Interviewer: A cysteine sits on a strand in the middle of this site, with a leucine and a tyrosine nearby. The target is the XRCC2-like DNA repair protein from Schistocerca, and the design is a helical minibinder of 65 residues.

Target: MAFQCDAESGVQFLSRCGANLSLKGIDTVIFETGPELNDVIEITGDPSCGKTLLVTKFLVKCVLPKEWGKFHIGGLNVGAILMDTDHHFHLLKLVNLMELHLMKCRTHSEDVEDNKTVLDSATVEKIIKESLRKLIILKCYDSAQYQITLYSLERLLSVNRYVSLLVLDSITAYYWQDVAQGGVRKMDLYVKKMLQTIKKCLMEYKLVLMYTKQTYFQSTKSSTDSHDDKTTPTYRIHLQQCQGQLNNNLFYAQISGQGKTKCILYKIDNSGITWNP

Starting binder: MSEFEKRFQELMEKYRKKYKKDASVETFTEMVREFNKLVEKYGKGQEGLVQRMMQQIVALYKEFS

How do they meet?

Designer: Every structure and outcome here comes from a computer prediction, with no binding measured. Residues numbered above 200 are the target's, and those up to 65 are the binder's.

From the binder's second helix, F28 rests against L250 and L265, V32 against L265, and V39 against T261. N36 hydrogen-bonds to the backbone of that cysteine, C263, and R33 to the backbone of P277. On the third helix, E47, V50 and Q51 gather around Q254, M54 covers Y252 and C263, V58 meets C242 and Y252, and K62 lies against Q243.

Interviewer: That design is our reference until a candidate beats it. How does Q51→E stack up against it?

Designer: Roughly level, in the prediction. Glutamate loses the hydrogen bond to H238 on a target strand but keeps the backbone hydrogen bond with Q254, while E47 gains a bond to T261. The H238 bond seems dispensable, or compensated. Q51 stays.

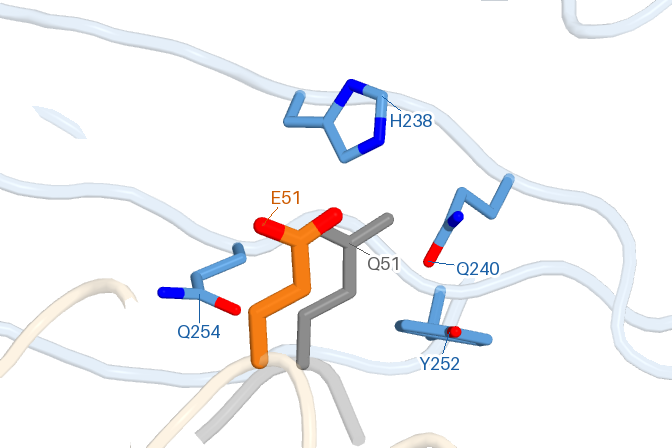
Q51→E near H238, Q240, Y252 and Q254, with the old side chain gray, the new one orange and target residues blue. These views use one predicted model apiece and draw its polar contacts as dashes; the description keeps to bonds found in a majority of the models.

Interviewer: Is Q51→D with K62→L predicted to bind more strongly?

Designer: No, it is expected to bind more weakly. Aspartate bonds to Q240 and Y252 instead of H238 and Q254, L62 meets G244 instead of Q243, and M54 comes off C263. That lost packing may matter, but the two replacements can't be separated, and neither is kept.

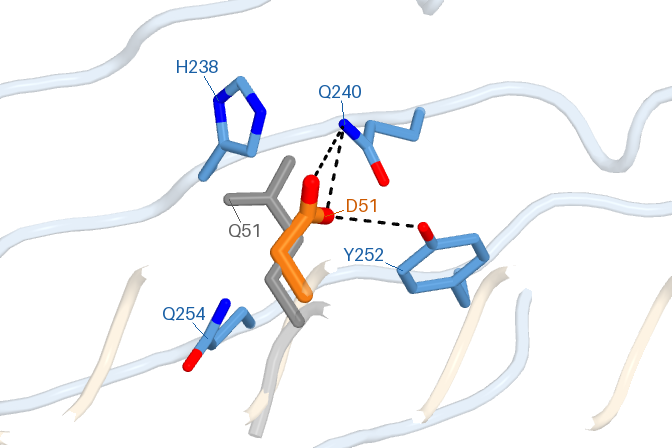
Q51→D among target residues H238, Q240, Y252 and Q254.

Interviewer: Do E40→D and Y61→L hurt binding?

Designer: No, they are predicted to help, and this becomes the reference. On the third helix, Y61 has no lasting partner, whereas leucine settles against L246, and S65 gains contact with Q245. On the second, D40 gives up a faint touch on T261. Nonpolar contact between the leucines is a plausible cause, though it isn't isolated.

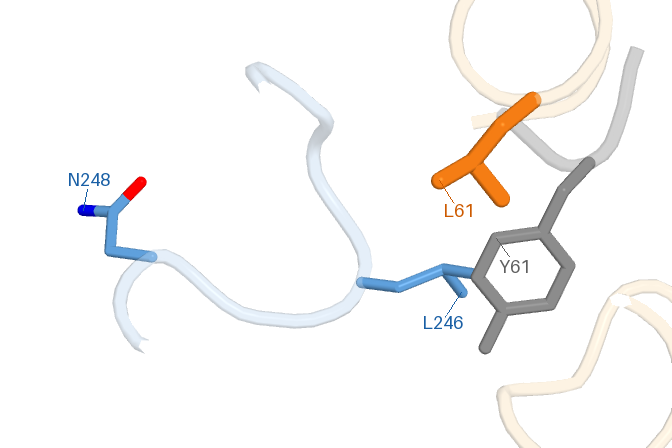
Y61→L beside target residues L246 and N248.

Interviewer: How does L61→F with K62→R compare with the new reference?

Designer: About even in modelled binding. Arginine sits more fully against Q243 and V25 reaches L250, but phenylalanine leaves L246 and only grazes L250, and S65 parts from Q245. Gains and losses appear to cancel, so the reference stands.

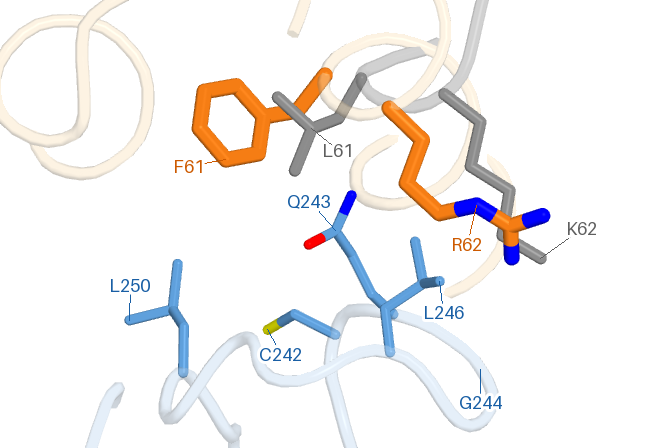
L61→F and K62→R with target residues Q243, L246 and L250.

Interviewer: Is a candidate with R33→N and V39→S expected to bind more tightly?

Designer: No, the prediction is far weaker, and it is dropped. Arginine's long side chain bonds to N276 and the P277 backbone at the target's end, and the shorter asparagine holds neither. Serine exchanges valine's packing on T261 for a bond to its backbone. New contacts, V32 with C263 and an E47 salt bridge with R236, apparently don't compensate. Either replacement could be responsible.

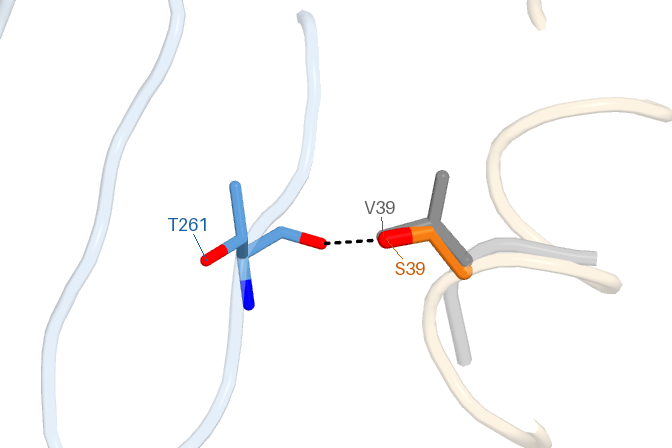
V39→S next to the target's T261.

Interviewer: Does F28→L cost the binder anything?

Designer: No, predicted binding improves, and L28 is carried forward. Phenylalanine touches C242, L250 and L265, while leucine keeps only L265. Nearby, V32 gains C263, and T29 leaves L265 to take over the N276 hydrogen bond from R33. L61 also loses L246. The contacts alone don't explain the gain, but the smaller side chain may let the second helix seat better.

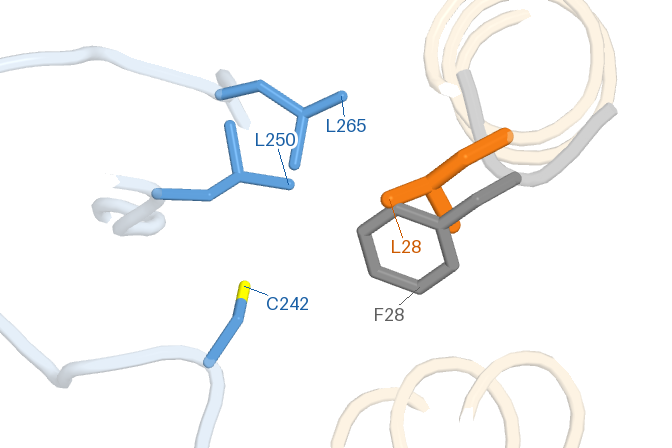
F28→L with target residues C242, L250 and L265.

Interviewer: Where does Q55→Y with V58→Y stand against the reference?

Designer: Far behind in computed binding, so both are discarded. Y58 lies against C242 and Y252 just as valine does, and Y55 brushes Q240 where glutamine brushes Q240 and Y252. Such small differences don't account for the drop. Perhaps this face of the third helix has too little room for the added rings.

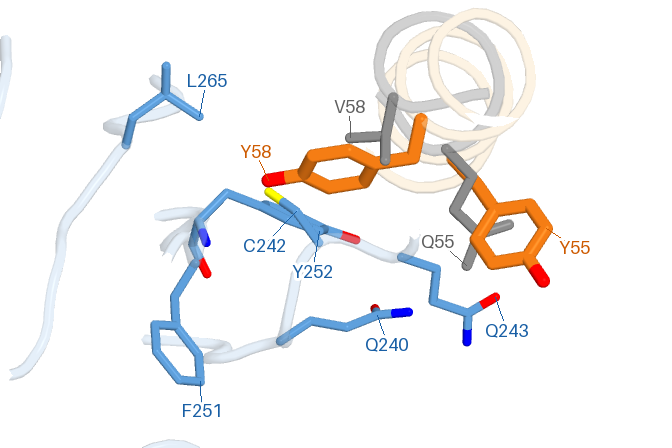
Q55→Y and V58→Y near target residues Q240, C242 and Y252.

Interviewer: Are V25→E and K62→F together predicted to strengthen binding?

Designer: No, it looks comparable. On the second helix, V25 only skims L250 and N276, while glutamate forms a salt bridge with K267. F62 spreads along the loop from C242 to G244, where lysine meets just G244. The added contact brings no clear predicted benefit, and the reference is unchanged.

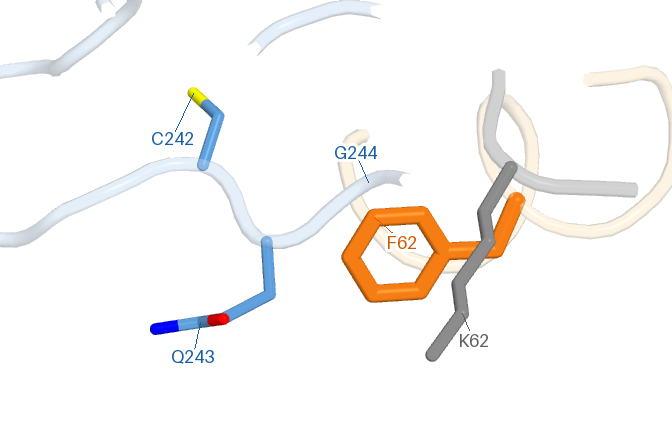
K62→F along target residues C242, Q243 and G244.

Interviewer: Does V25→E hurt on its own?

Designer: No, modelled binding is essentially unchanged, and V25 stays. The K267 salt bridge again replaces valine's glancing contacts, and may only repay the cost of taking water away from the charges. The comparison also suggests that K62→F is close to neutral.

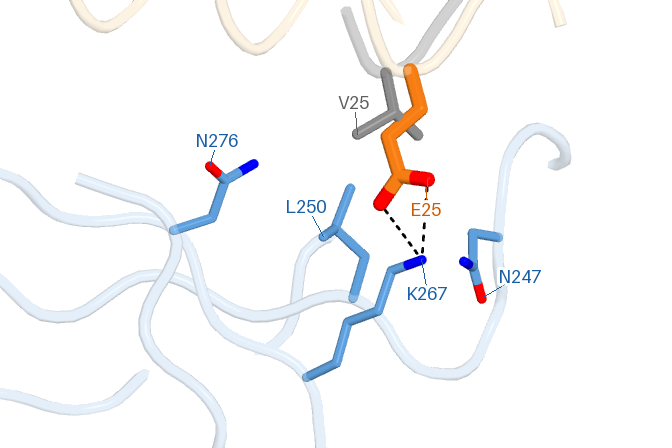
V25→E with target residues L250, K267 and N276.

Interviewer: How does V32→E measure up?

Designer: Far behind the reference in the prediction, and it isn't kept. Valine nestles against C263 and L265, but with glutamate the binder can't be placed reliably at all. This is a lone replacement, and the likely reason is that a charge is poorly tolerated against that nonpolar patch.

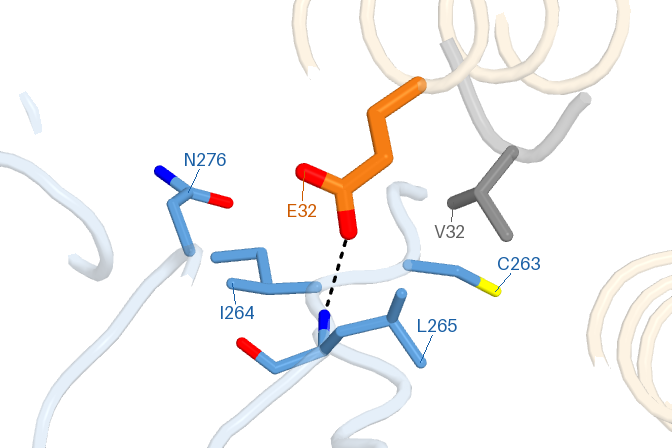
V32→E with target residues C263, I264 and L265.

Interviewer: Is L28→S with E47→D expected to bind more strongly?

Designer: No, much more weakly by the prediction, so the reference holds. Serine hardly reaches L265, which leucine covers. Aspartate keeps the backbone bond with Q254 and trades packing on S256 for hydrogen bonds to S256 and T261, while K62 gains Q243. I suspect the lost nonpolar cover, though D47 may contribute.

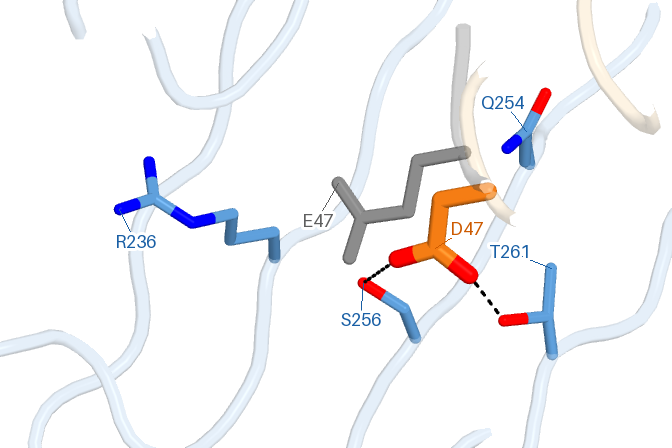
E47→D among target residues R236, Q254, S256 and T261.

Interviewer: Do Q55→P and K62→F harm binding?

Designer: Yes, the predicted harm is large, and neither is retained. Proline loses glutamine's light contact with Q240 and Y252, and F62 meets C242 and Q243 instead of G244. The whole binder shifts: L28 leaves L265, and E47 and V50 leave Q254, which M54 now touches. Since F62 is tolerated in an earlier candidate, proline disrupting the third helix is the likelier cause.

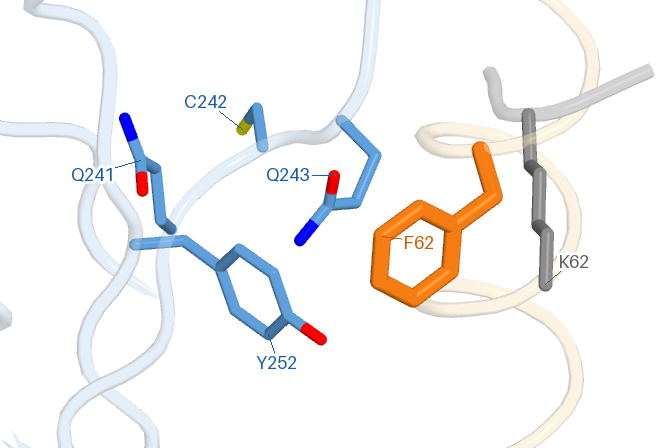
K62→F near target residues C242, Q243 and Y252, with the old binder overlaid on the new pose.

Interviewer: How does Y19→F with L28→K fare against the reference?

Designer: Behind it in predicted binding, so it is set aside. Position 19, on the first helix, stays clear of the target either way. Lysine abandons L265 to hydrogen-bond with Q243. V25, R33 and Q55 pick up contacts, but T29 loses N276, and V50 and Q51 lose Q254. That again hints that L265 suits a nonpolar partner.

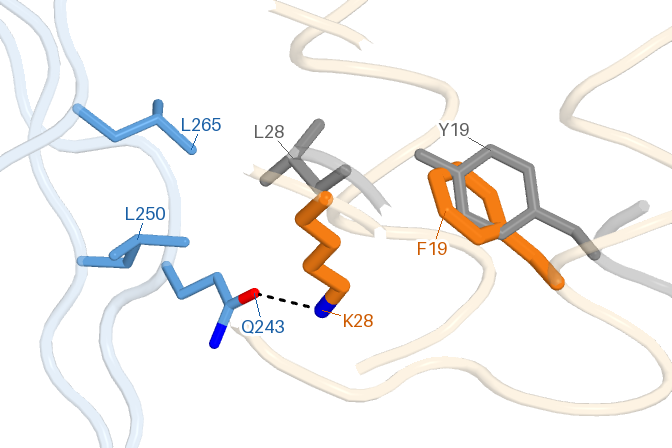
L28→K and Y19→F, with target residues Q243, L250 and L265.

Interviewer: Is stronger binding predicted for L28→Y with R33→M?

Designer: No, far weaker, and the pair is dropped. The reference has L28 on L265 and R33 bonded to the P277 backbone, but this candidate has no trustworthy placement to compare. Tyrosine adds bulk and a hydroxyl, and methionine's side chain can't donate arginine's hydrogen bond. Either might matter.

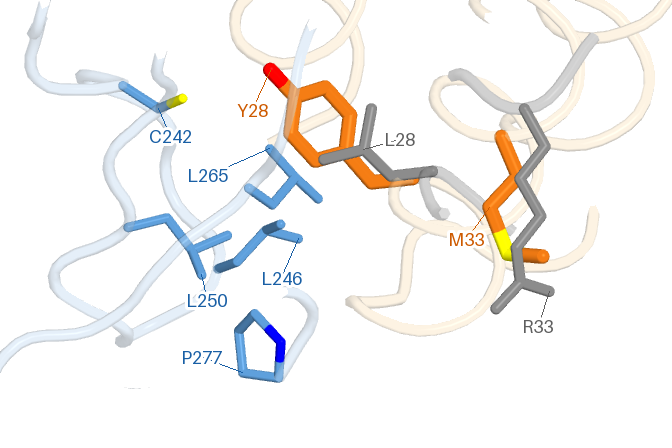
L28→Y and R33→M with target residues L250, L265 and P277.

Interviewer: Does combining V32→I and L61→F hurt binding?

Designer: No, it helps in the prediction, and this becomes the reference. Isoleucine keeps valine's partners, C263 and L265, with an extra carbon to offer. F61 lightly touches L250, where L61 has no stable contact, and K62 gains Q243. Fuller packing at 32 is a reasonable guess, but neither replacement is tested alone.

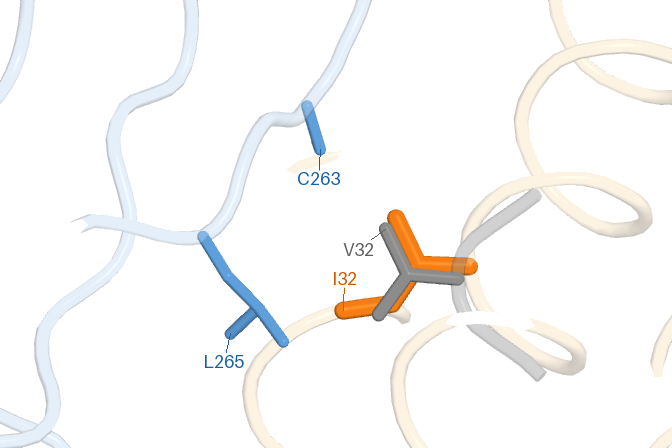
V32→I against target residues C263 and L265.

Interviewer: How does Q51→T stack up against that reference?

Designer: Roughly level in computed binding, so Q51 remains. Threonine loses H238, keeps the backbone bond with Q254 and adds a side-chain bond to it. As with glutamate, giving up H238 appears affordable when other polar contacts are available.

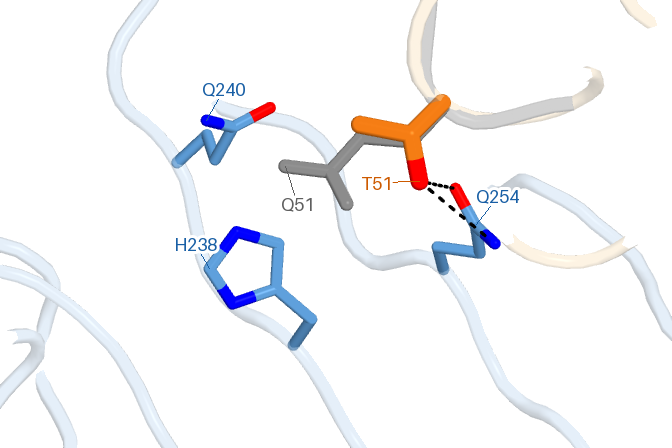
Q51→T beside target residues H238, Q240 and Q254.

Interviewer: Which design comes out best overall?

Designer: The one carrying F28→L, V32→I, E40→D and Y61→F, the last by way of leucine. It is predicted to bind far better than the start, and its interface is modelled with confidence.

Final binder: MSEFEKRFQELMEKYRKKYKKDASVETLTEMIREFNKLVDKYGKGQEGLVQRMMQQIVALFKEFS

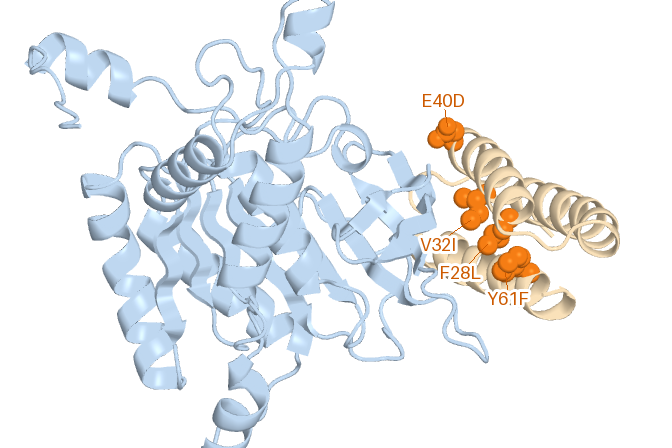
The final complex, with the target pale blue, the binder pale orange and side chains that differ from the start as orange spheres.

Interviewer: What does this target want from a binder?

Designer: The predictions favor medium-sized aliphatic side chains over C263 and L265: leucine at 28, and isoleucine or valine at 32. V39, V50, M54 and V58 extend the packing across T261, Q254, Y252 and C242, although none is tested alone. Around them, the best design keeps hydrogen bonds from T29 and R33 to the target's end, from N36 to the C263 backbone, and from E47 and Q51 to Q254, with E47 also pairing with R236.

There is more latitude at 25, which accepts glutamate, at 51, which accepts glutamate or threonine, and at 62, which seems to accept arginine or phenylalanine. None of those brings a predicted gain, even when it adds contacts.

The clearest thing to avoid is a negative charge at 32. With less certainty, because the replacements come in pairs, the predictions also disfavor polar or charged side chains at 28, losing arginine at 33, tyrosines at 55 and 58, and proline within the third helix.